User: A phenylalanine on a strand of this bacterial toxin lies in the middle of the site covered by a nanobody design.

The toxin, our target, is: MYLAIKFSKSAFKHGITEADIRMAFDNVLYDERLDDSDGEEYINARFLLIGFDRNANLLEILYNIIDENTIKVFHAMKCRNIYLPRIKYKEN

The starting binder is: QVQLQESGGGVVGPGGSLRLACAFSGRILSDFVMAWFRQTPGEERDFVAAISFSGSRISYGDFVEGRFTITRDNAKNTVNLQMNFLKPEDTADYYCAAVGYDDGGGFETYWGQGTQVTVSS

Computed backbone of the complex, before any changes:
Amino acid sequence: MYLAIKFSKSAFKHGITEADIRMAFDNVLYDERLDDSDGEEYINARFLLIGFDRNANLLEILYNIIDENTIKVFHAMKCRNIYLPRIKYKEN
Amino acid sequence: QVQLQESGGGVVGPGGSLRLACAFSGRILSDFVMAWFRQTPGEERDFVAAISFSGSRISYGDFVEGRFTITRDNAKNTVNLQMNFLKPEDTADYYCAAVGYDDGGGFETYWGQGTQVTVSS
């Protein structure tokens, strides 16, 4: 598991707190690498995490992997319906 | 209208077991992610367990340490939490939560009233 979570200013634009984001990383329901980078696993790759906050809201969180022990979150908000078909499809 | 009703709480000695149930109605259970949370007075809610729409993905809070099992039966509209090897620190109100999409284009959370679990020596 990653040892450190860093945050861009953009991670907080939708009012999700650092504490709720950290909670979602402990309560992961779904995760996925969103794009295929040419040749390098970590360069510019975006990862989607869907997890619960303390009030059982599903959060959508986007992050990059900076190094083997560190990630940087750049987006967090209440999960939008746009991910529902993707989540349900992969469960079948 | 989603409605959730927990049951199965009670008083048990350390090391004992309880099986909680969450009865779901009003909509289609398989359209919801289901979860259990717990809370003691004056503290924030703790995540206990979550189970995806079909049951294919399950997550537990770190403190569970393999002692609890969440299951769902979409045909019977029920979700269960089997709790084994209970410790005094497991004493709390346990809440069922259902998370599904709403007409507003996002996910919405519905809560039950809770069921008390007390583990006492």
């Amino acid at each position: 598991m990653y040892l450190a979570i860093k945050f861009s200013k953009s991670a907080f634009k939708h009012g999700i707190t650092e504490a709720d984001i950290r909670m979602a990383f402990d309560n992961v329901l779904y995760d996925e690498r969103l794009d295929d980078s040419d040749g390098e696993e970590y360069i510019n790759a975006r990862f989607l995490l869907i997890g619960f906050d303390r009030n059982a809201n599903l959060l959508e969180i986007l992050y990059n992997i900076i190094d083997e022990n560190t990630i940087k979150v750049f987006h967090a908000m209440k999960c939008r319906n746009i991910y529902l078909p993707r989540i349900k499809y992969k469960e079948n | 209208q989603v409605q959730l009703q927990e049951s199965g709480g009670g008083v048990v000695g350390p090391g004992g077991s309880l099986r909680l149930a969450c009865a779901f109605s009003g909509r289609i259970l398989s359209d919801f992610v289901m979860a259990w949370f717990r809370q003691t007075p004056g503290e924030e809610r703790d995540f206990v367990a979550a189970i995806s729409f079909s049951g294919s993905r399950i997550s537990y809070g770190d403190f569970v340490e393999g002692r609890f099992t969440i299951t769902r039966d979409n045909a019977k509209n029920t979700v269960n939490l089997q709790m084994n090897f209970l410790k005094p620190e497991d004493t709390a109100d346990y809440y069922c939560a259902a998370v599904g999409y709403d007409d507003g284009g996002g996910f919405e959370t519905y809560w039950g009233q809770g069921t008390q679990v007390t583990v006492s020596s």

How do they meet?

Reply: That residue is target F52, touched by binder V33, A50 and V99. Numbering is sequential along each chain, not by an antibody scheme. Every structure and binding effect here is a computed prediction, not a measurement. Each step mutates the template, meaning the best binder so far.

User: Binder F107, in CDR3, rests against target L58, C79 and L84. Does F107Q hurt binding?

Reply: No, it is predicted to help greatly, and F107Q enters the template. Glutamine still touches L58 and hydrogen-bonds to the backbones of L58 and C79, while binder Y101 also gains a bond to C79. The amide probably satisfies backbone groups that a phenyl ring can only cover.

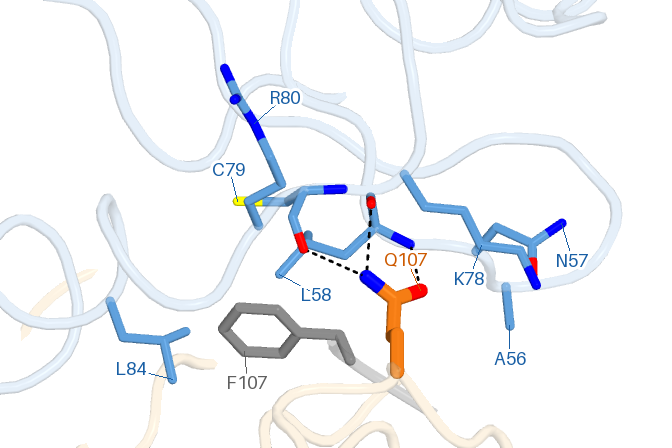
F107Q, with the old side chain gray, the new one orange, and target A56, N57, L58, K78, C79, R80 and L84 blue. Only one of the repeated predictions is pictured each time, with dashes for its possible hydrogen bonds; some don't hold up in repeat predictions, and the text doesn't count them.

User: T109, also in CDR3, touches target A56 and hydrogen-bonds to its backbone. Does T109V give better affinity than the template has?

Reply: No, predicted affinity is about equal, so threonine stays. Valine loses the bond but keeps the contact, suggesting that a similar shape is enough here.

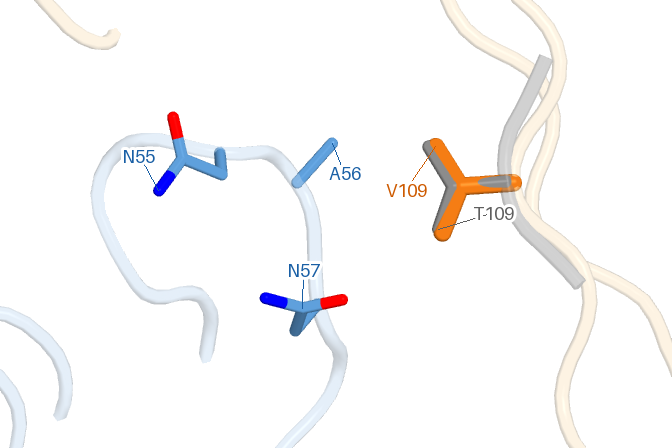
T109V beside target N55, A56 and N57.

User: Is T109D, at that same contact with target A56, an improvement or a regression?

Reply: A predicted regression. Aspartate only grazes target N55 and A56. It probably pays to shed water from its charge without fitting as threonine or valine does.

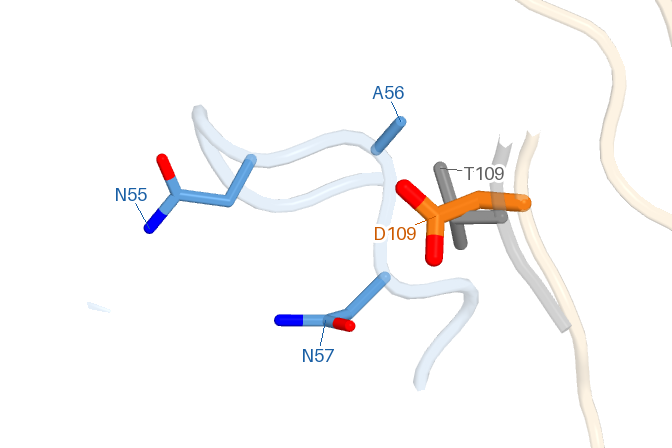
T109D beside target N55, A56 and N57.

User: F53, in CDR2, lies against the target's helical L84, I87 and K88. Is F53L deleterious?

Reply: No, it is computed to be neutral, and the template stands. Leucine keeps I87 and K88 while losing L84, so the aromatic ring seems dispensable.

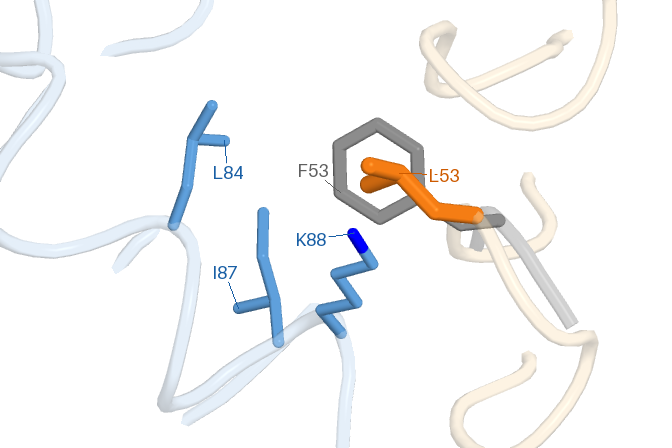
F53L with target L84, I87 and K88.

User: Its neighbor S54 only brushes target K88. Is S54L likely to make the binder stickier?

Reply: Yes, it is predicted to be stickier, and S54L joins the template. Leucine reaches target K88 and Y89, while binder S52 and S56 gain hydrogen bonds to the backbone of target I87. Nonpolar contact with the lysine stem and tyrosine may help seat the loop.

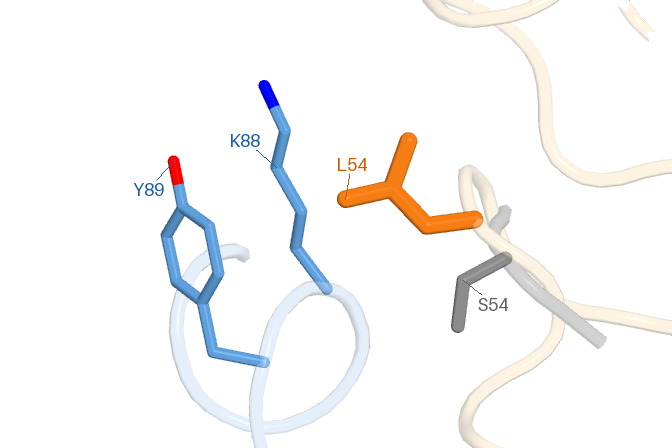
S54L with target K88 and Y89.

User: Q107 now touches target L58 and K78 and bonds to the L58 backbone. Which way does binding move with the reversion Q107F?

Reply: Sharply downward in the prediction, so glutamine stays. Phenylalanine touches target L58 and C79 but cannot hydrogen-bond to them, supporting the idea that this backbone needs a polar partner.

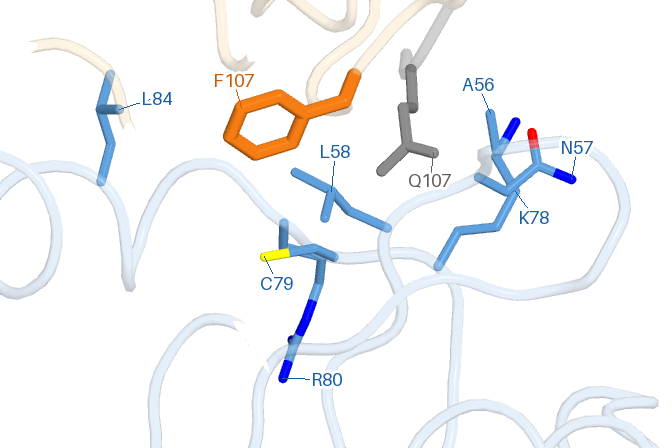
Q107F among target residues including L58, K78 and C79.

User: Does F53W, replacing the ring against target L84, I87 and K88, hurt binding?

Reply: Yes, modelled binding suffers. Tryptophan keeps those contacts and its backbone bonds to target E91, but binder S52 loses target I87 and binder L54 loses target K88. The larger ring may displace the loop.

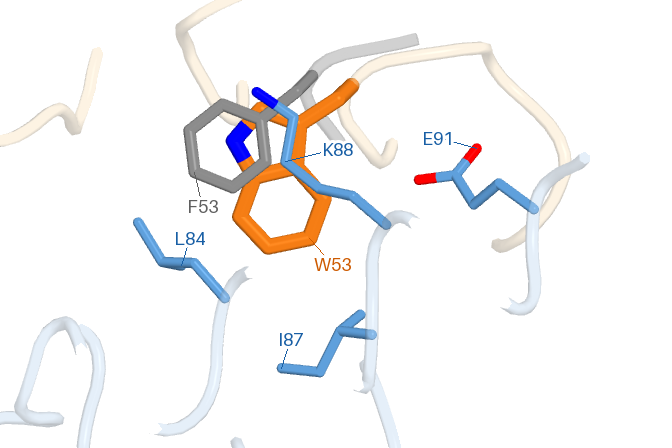
F53W with target L84, I87, K88 and E91.

User: R57, in CDR2, touches target L29, Y30, I87, E91 and N92 and bonds to the K90 and E91 backbones. Does R57I improve affinity?

Reply: No, expected affinity is poorer. Isoleucine retains L29, Y30 and I87 but loses the target's tail, probably because it lacks arginine's reach and hydrogen-bonding tip.

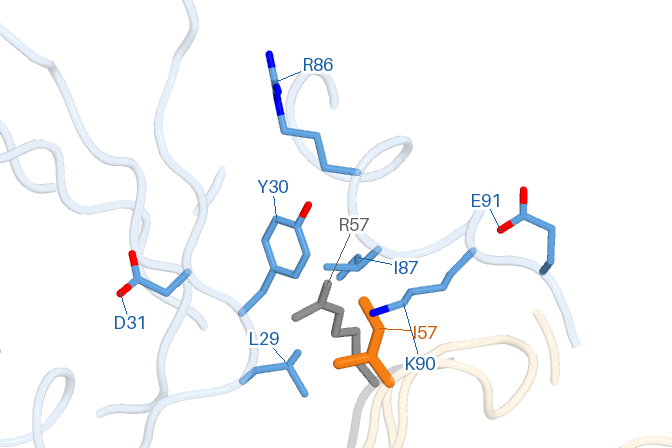
R57I among target residues including L29, Y30, I87, K90 and E91.

User: V99, in CDR3, contacts target F52 and A56. Is V99I an improvement or a regression?

Reply: Neither; it is predicted to perform on par, and valine stays. Isoleucine touches the same residues, so its extra carbon apparently adds little.

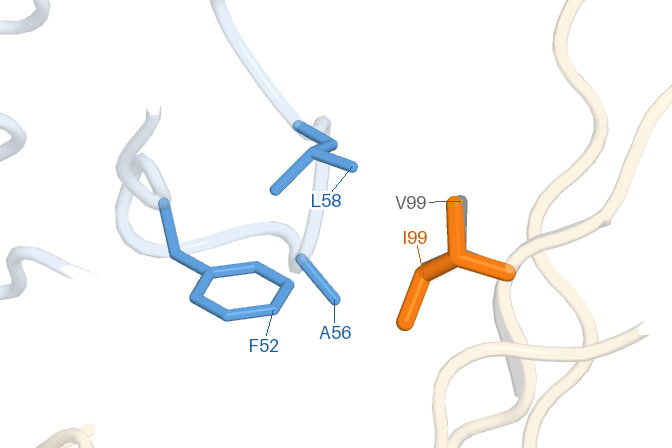
V99I beside target F52, A56 and L58.

User: Is R57S deleterious, given that the arginine spans target L29, Y30, I87 and the tail?

Reply: Yes, severely so in the prediction. Serine keeps only L29. Since isoleucine costs less, both arginine's nonpolar stem and its polar tip seem to contribute.

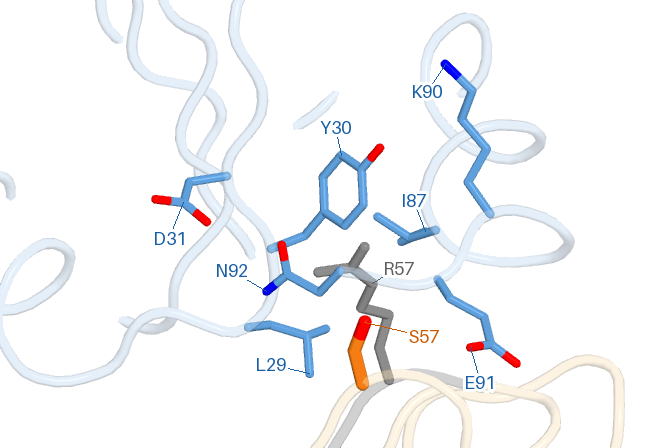
R57S among target residues including L29, Y30, I87 and E91.

User: Y101, in CDR3, lies against target C79 and L84 and bonds to the C79 backbone. Is Y101V likely to be stickier?

Reply: No, it is expected to be less sticky. Valine keeps only L84, presumably because it is too short to reach C79 and has no hydroxyl to offer.

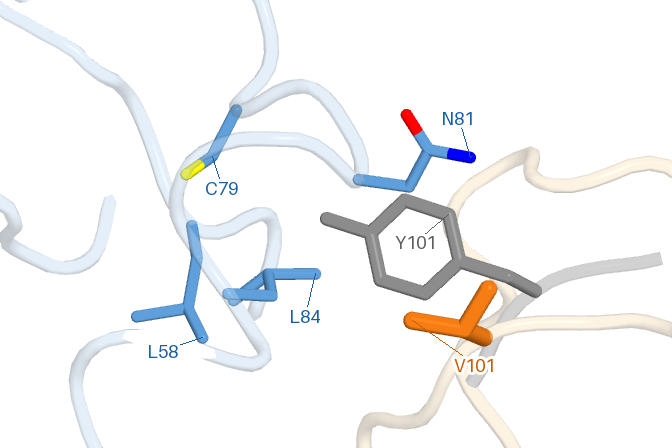
Y101V with target L58, C79, N81 and L84.

User: Which way does binding go when F53I replaces the ring beside target L84, I87 and K88?

Reply: Steeply downward, as computed. Isoleucine keeps L84 and K88 but loses I87, and binder S52 and S56 lose their bonds to that residue's backbone. Leucine is tolerated on the earlier template, so branching close to the main chain may be the problem.

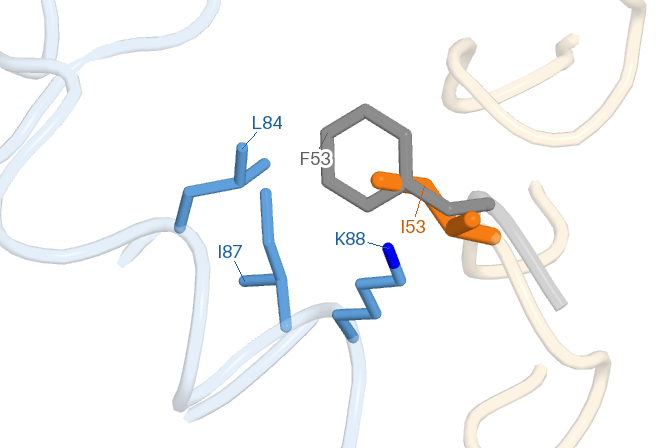
F53I with target L84, I87 and K88.

User: Does Y101L, in place of the tyrosine on target C79 and L84, hurt binding?

Reply: Yes, predicted binding weakens. Leucine touches target N81, L84 and P85 but makes no bond to C79. As with valine, nonpolar contact seems unable to replace tyrosine's reach and hydroxyl.

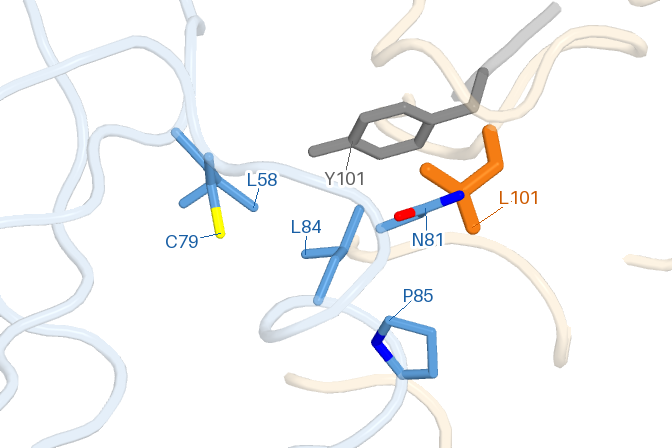
Y101L with target L58, C79, N81, L84 and P85.

User: I58, in CDR2, hydrogen-bonds through its backbone to target N92. Does I58L give better affinity?

Reply: No, modelled affinity is about the same, so isoleucine stays. Leucine preserves the bond, as seems reasonable for so similar a residue.

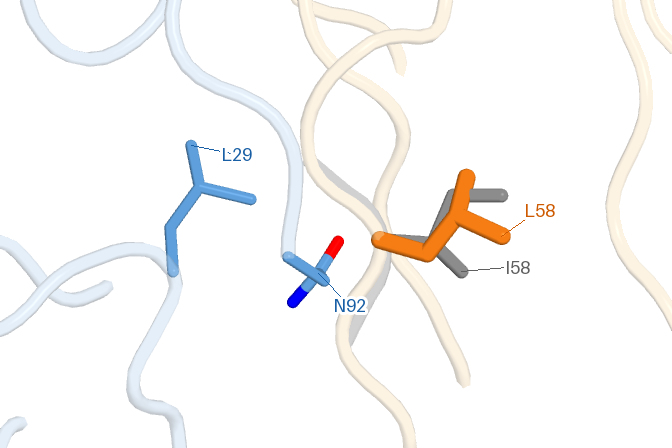
I58L near target L29 and N92.

User: Is I58R, at that same backbone link to target N92, an improvement or a regression?

Reply: A regression, by the prediction. Arginine finds no lasting target contact, and binder S52 and S56 lose their bonds to target I87. The side chain may matter indirectly, by positioning CDR2.

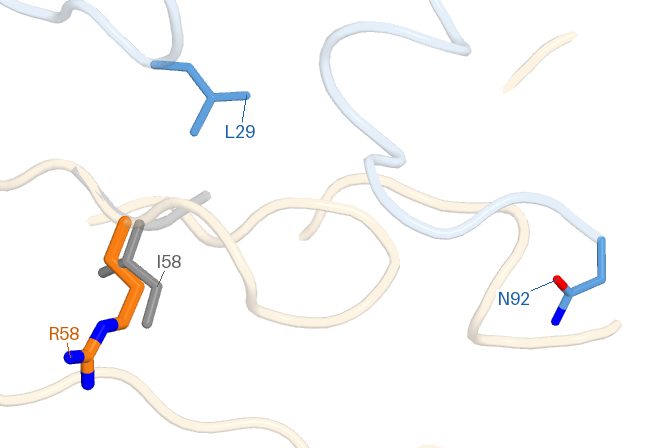
I58R near target L29 and N92.

User: Is I58S, a small side chain at the link to target N92, deleterious?

Reply: Yes, it is predicted to be deleterious. Serine also makes no stable contact with the target. A bulky nonpolar residue may support the loop, though the contacts alone do not establish why.

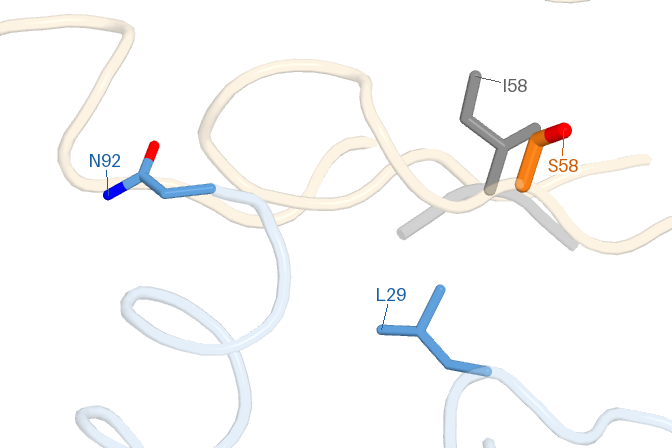
I58S near target L29 and N92.

User: F53 still sits against target L84, I87 and K88. Is F53Q likely to make the binder stickier?

Reply: Yes, it is modelled as stickier, and F53Q joins the template. Glutamine touches only K88, but binder A35, A50 and S56 gain contacts with target F52, L29 and K90, respectively, while some bonds to the target's tail disappear. A slim, flexible side chain may let the binder settle differently; its own contacts do not explain the gain.

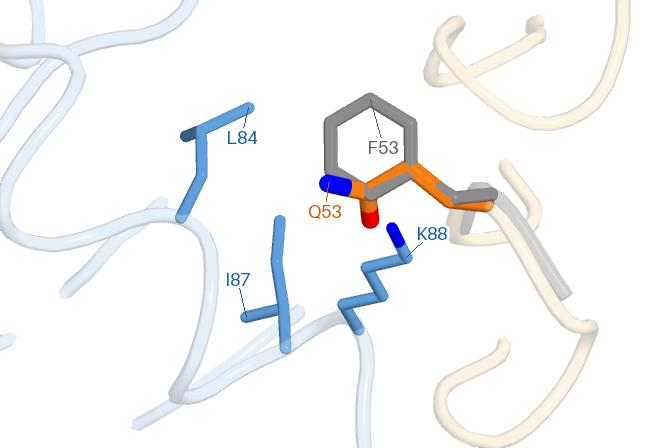
F53Q with target L84, I87 and K88.

User: Binder S52, in CDR2, touches target I87 and bonds to its backbone. In which direction does S52Y move binding?

Reply: Far downward in the prediction, so serine stays. Tyrosine touches target L84 instead, and binder A50, Q53 and L54 lose target L29, K88 and Y89, respectively. The ring probably crowds a space suited to serine.

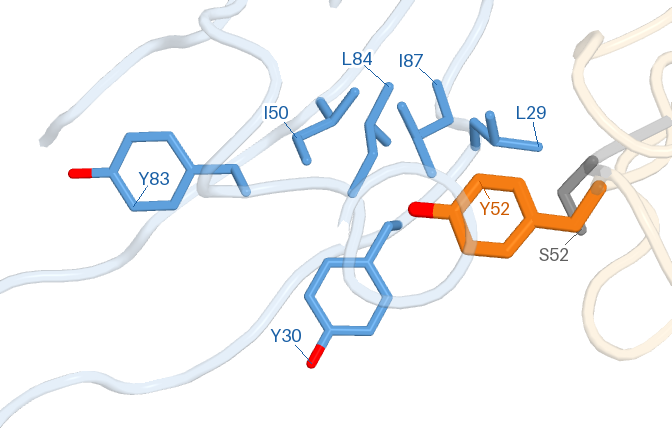
S52Y among target L29, Y30, I50, Y83, L84 and I87.

User: Which design comes out best overall?

Reply: The F53Q/S54L/F107Q binder, which has a confidently modelled interface and is predicted to bind far better than the start.

Its sequence is: QVQLQESGGGVVGPGGSLRLACAFSGRILSDFVMAWFRQTPGEERDFVAAISQLGSRISYGDFVEGRFTITRDNAKNTVNLQMNFLKPEDTADYYCAAVGYDDGGGQETYWGQGTQVTVSS

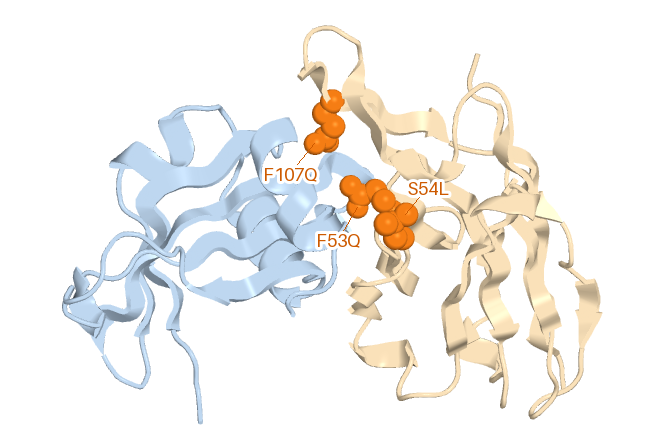
The final complex, with the target pale blue, the binder pale orange and the mutated side chains as orange spheres.

User: What does this target want from a binder?

Reply: The predictions favor hydrogen bonds to the target's backbone around a nonpolar center. Binder V33, A35, F37, F47, A50 and V99 cover target F52, and binder E44 forms a salt bridge with target R54, though of these only V99 is probed.

In CDR3, they favor glutamine at 107 and tyrosine at 101 to meet the backbone at target L58 and C79, with threonine or valine at 109 against target A56. In CDR2, they favor a small serine at 52, a flexible glutamine at 53, leucine at 54 against target K88 and Y89, and isoleucine or leucine at 58. Binder position 57 does best with a long arginine, which in the final model lies across target L29, Y30 and I87 and pairs with target E32.

They disfavor phenylalanine at binder position 107, valine or leucine at 101, aspartate at 109, tyrosine at 52, tryptophan or isoleucine at 53, shorter side chains at 57, and polar ones at 58.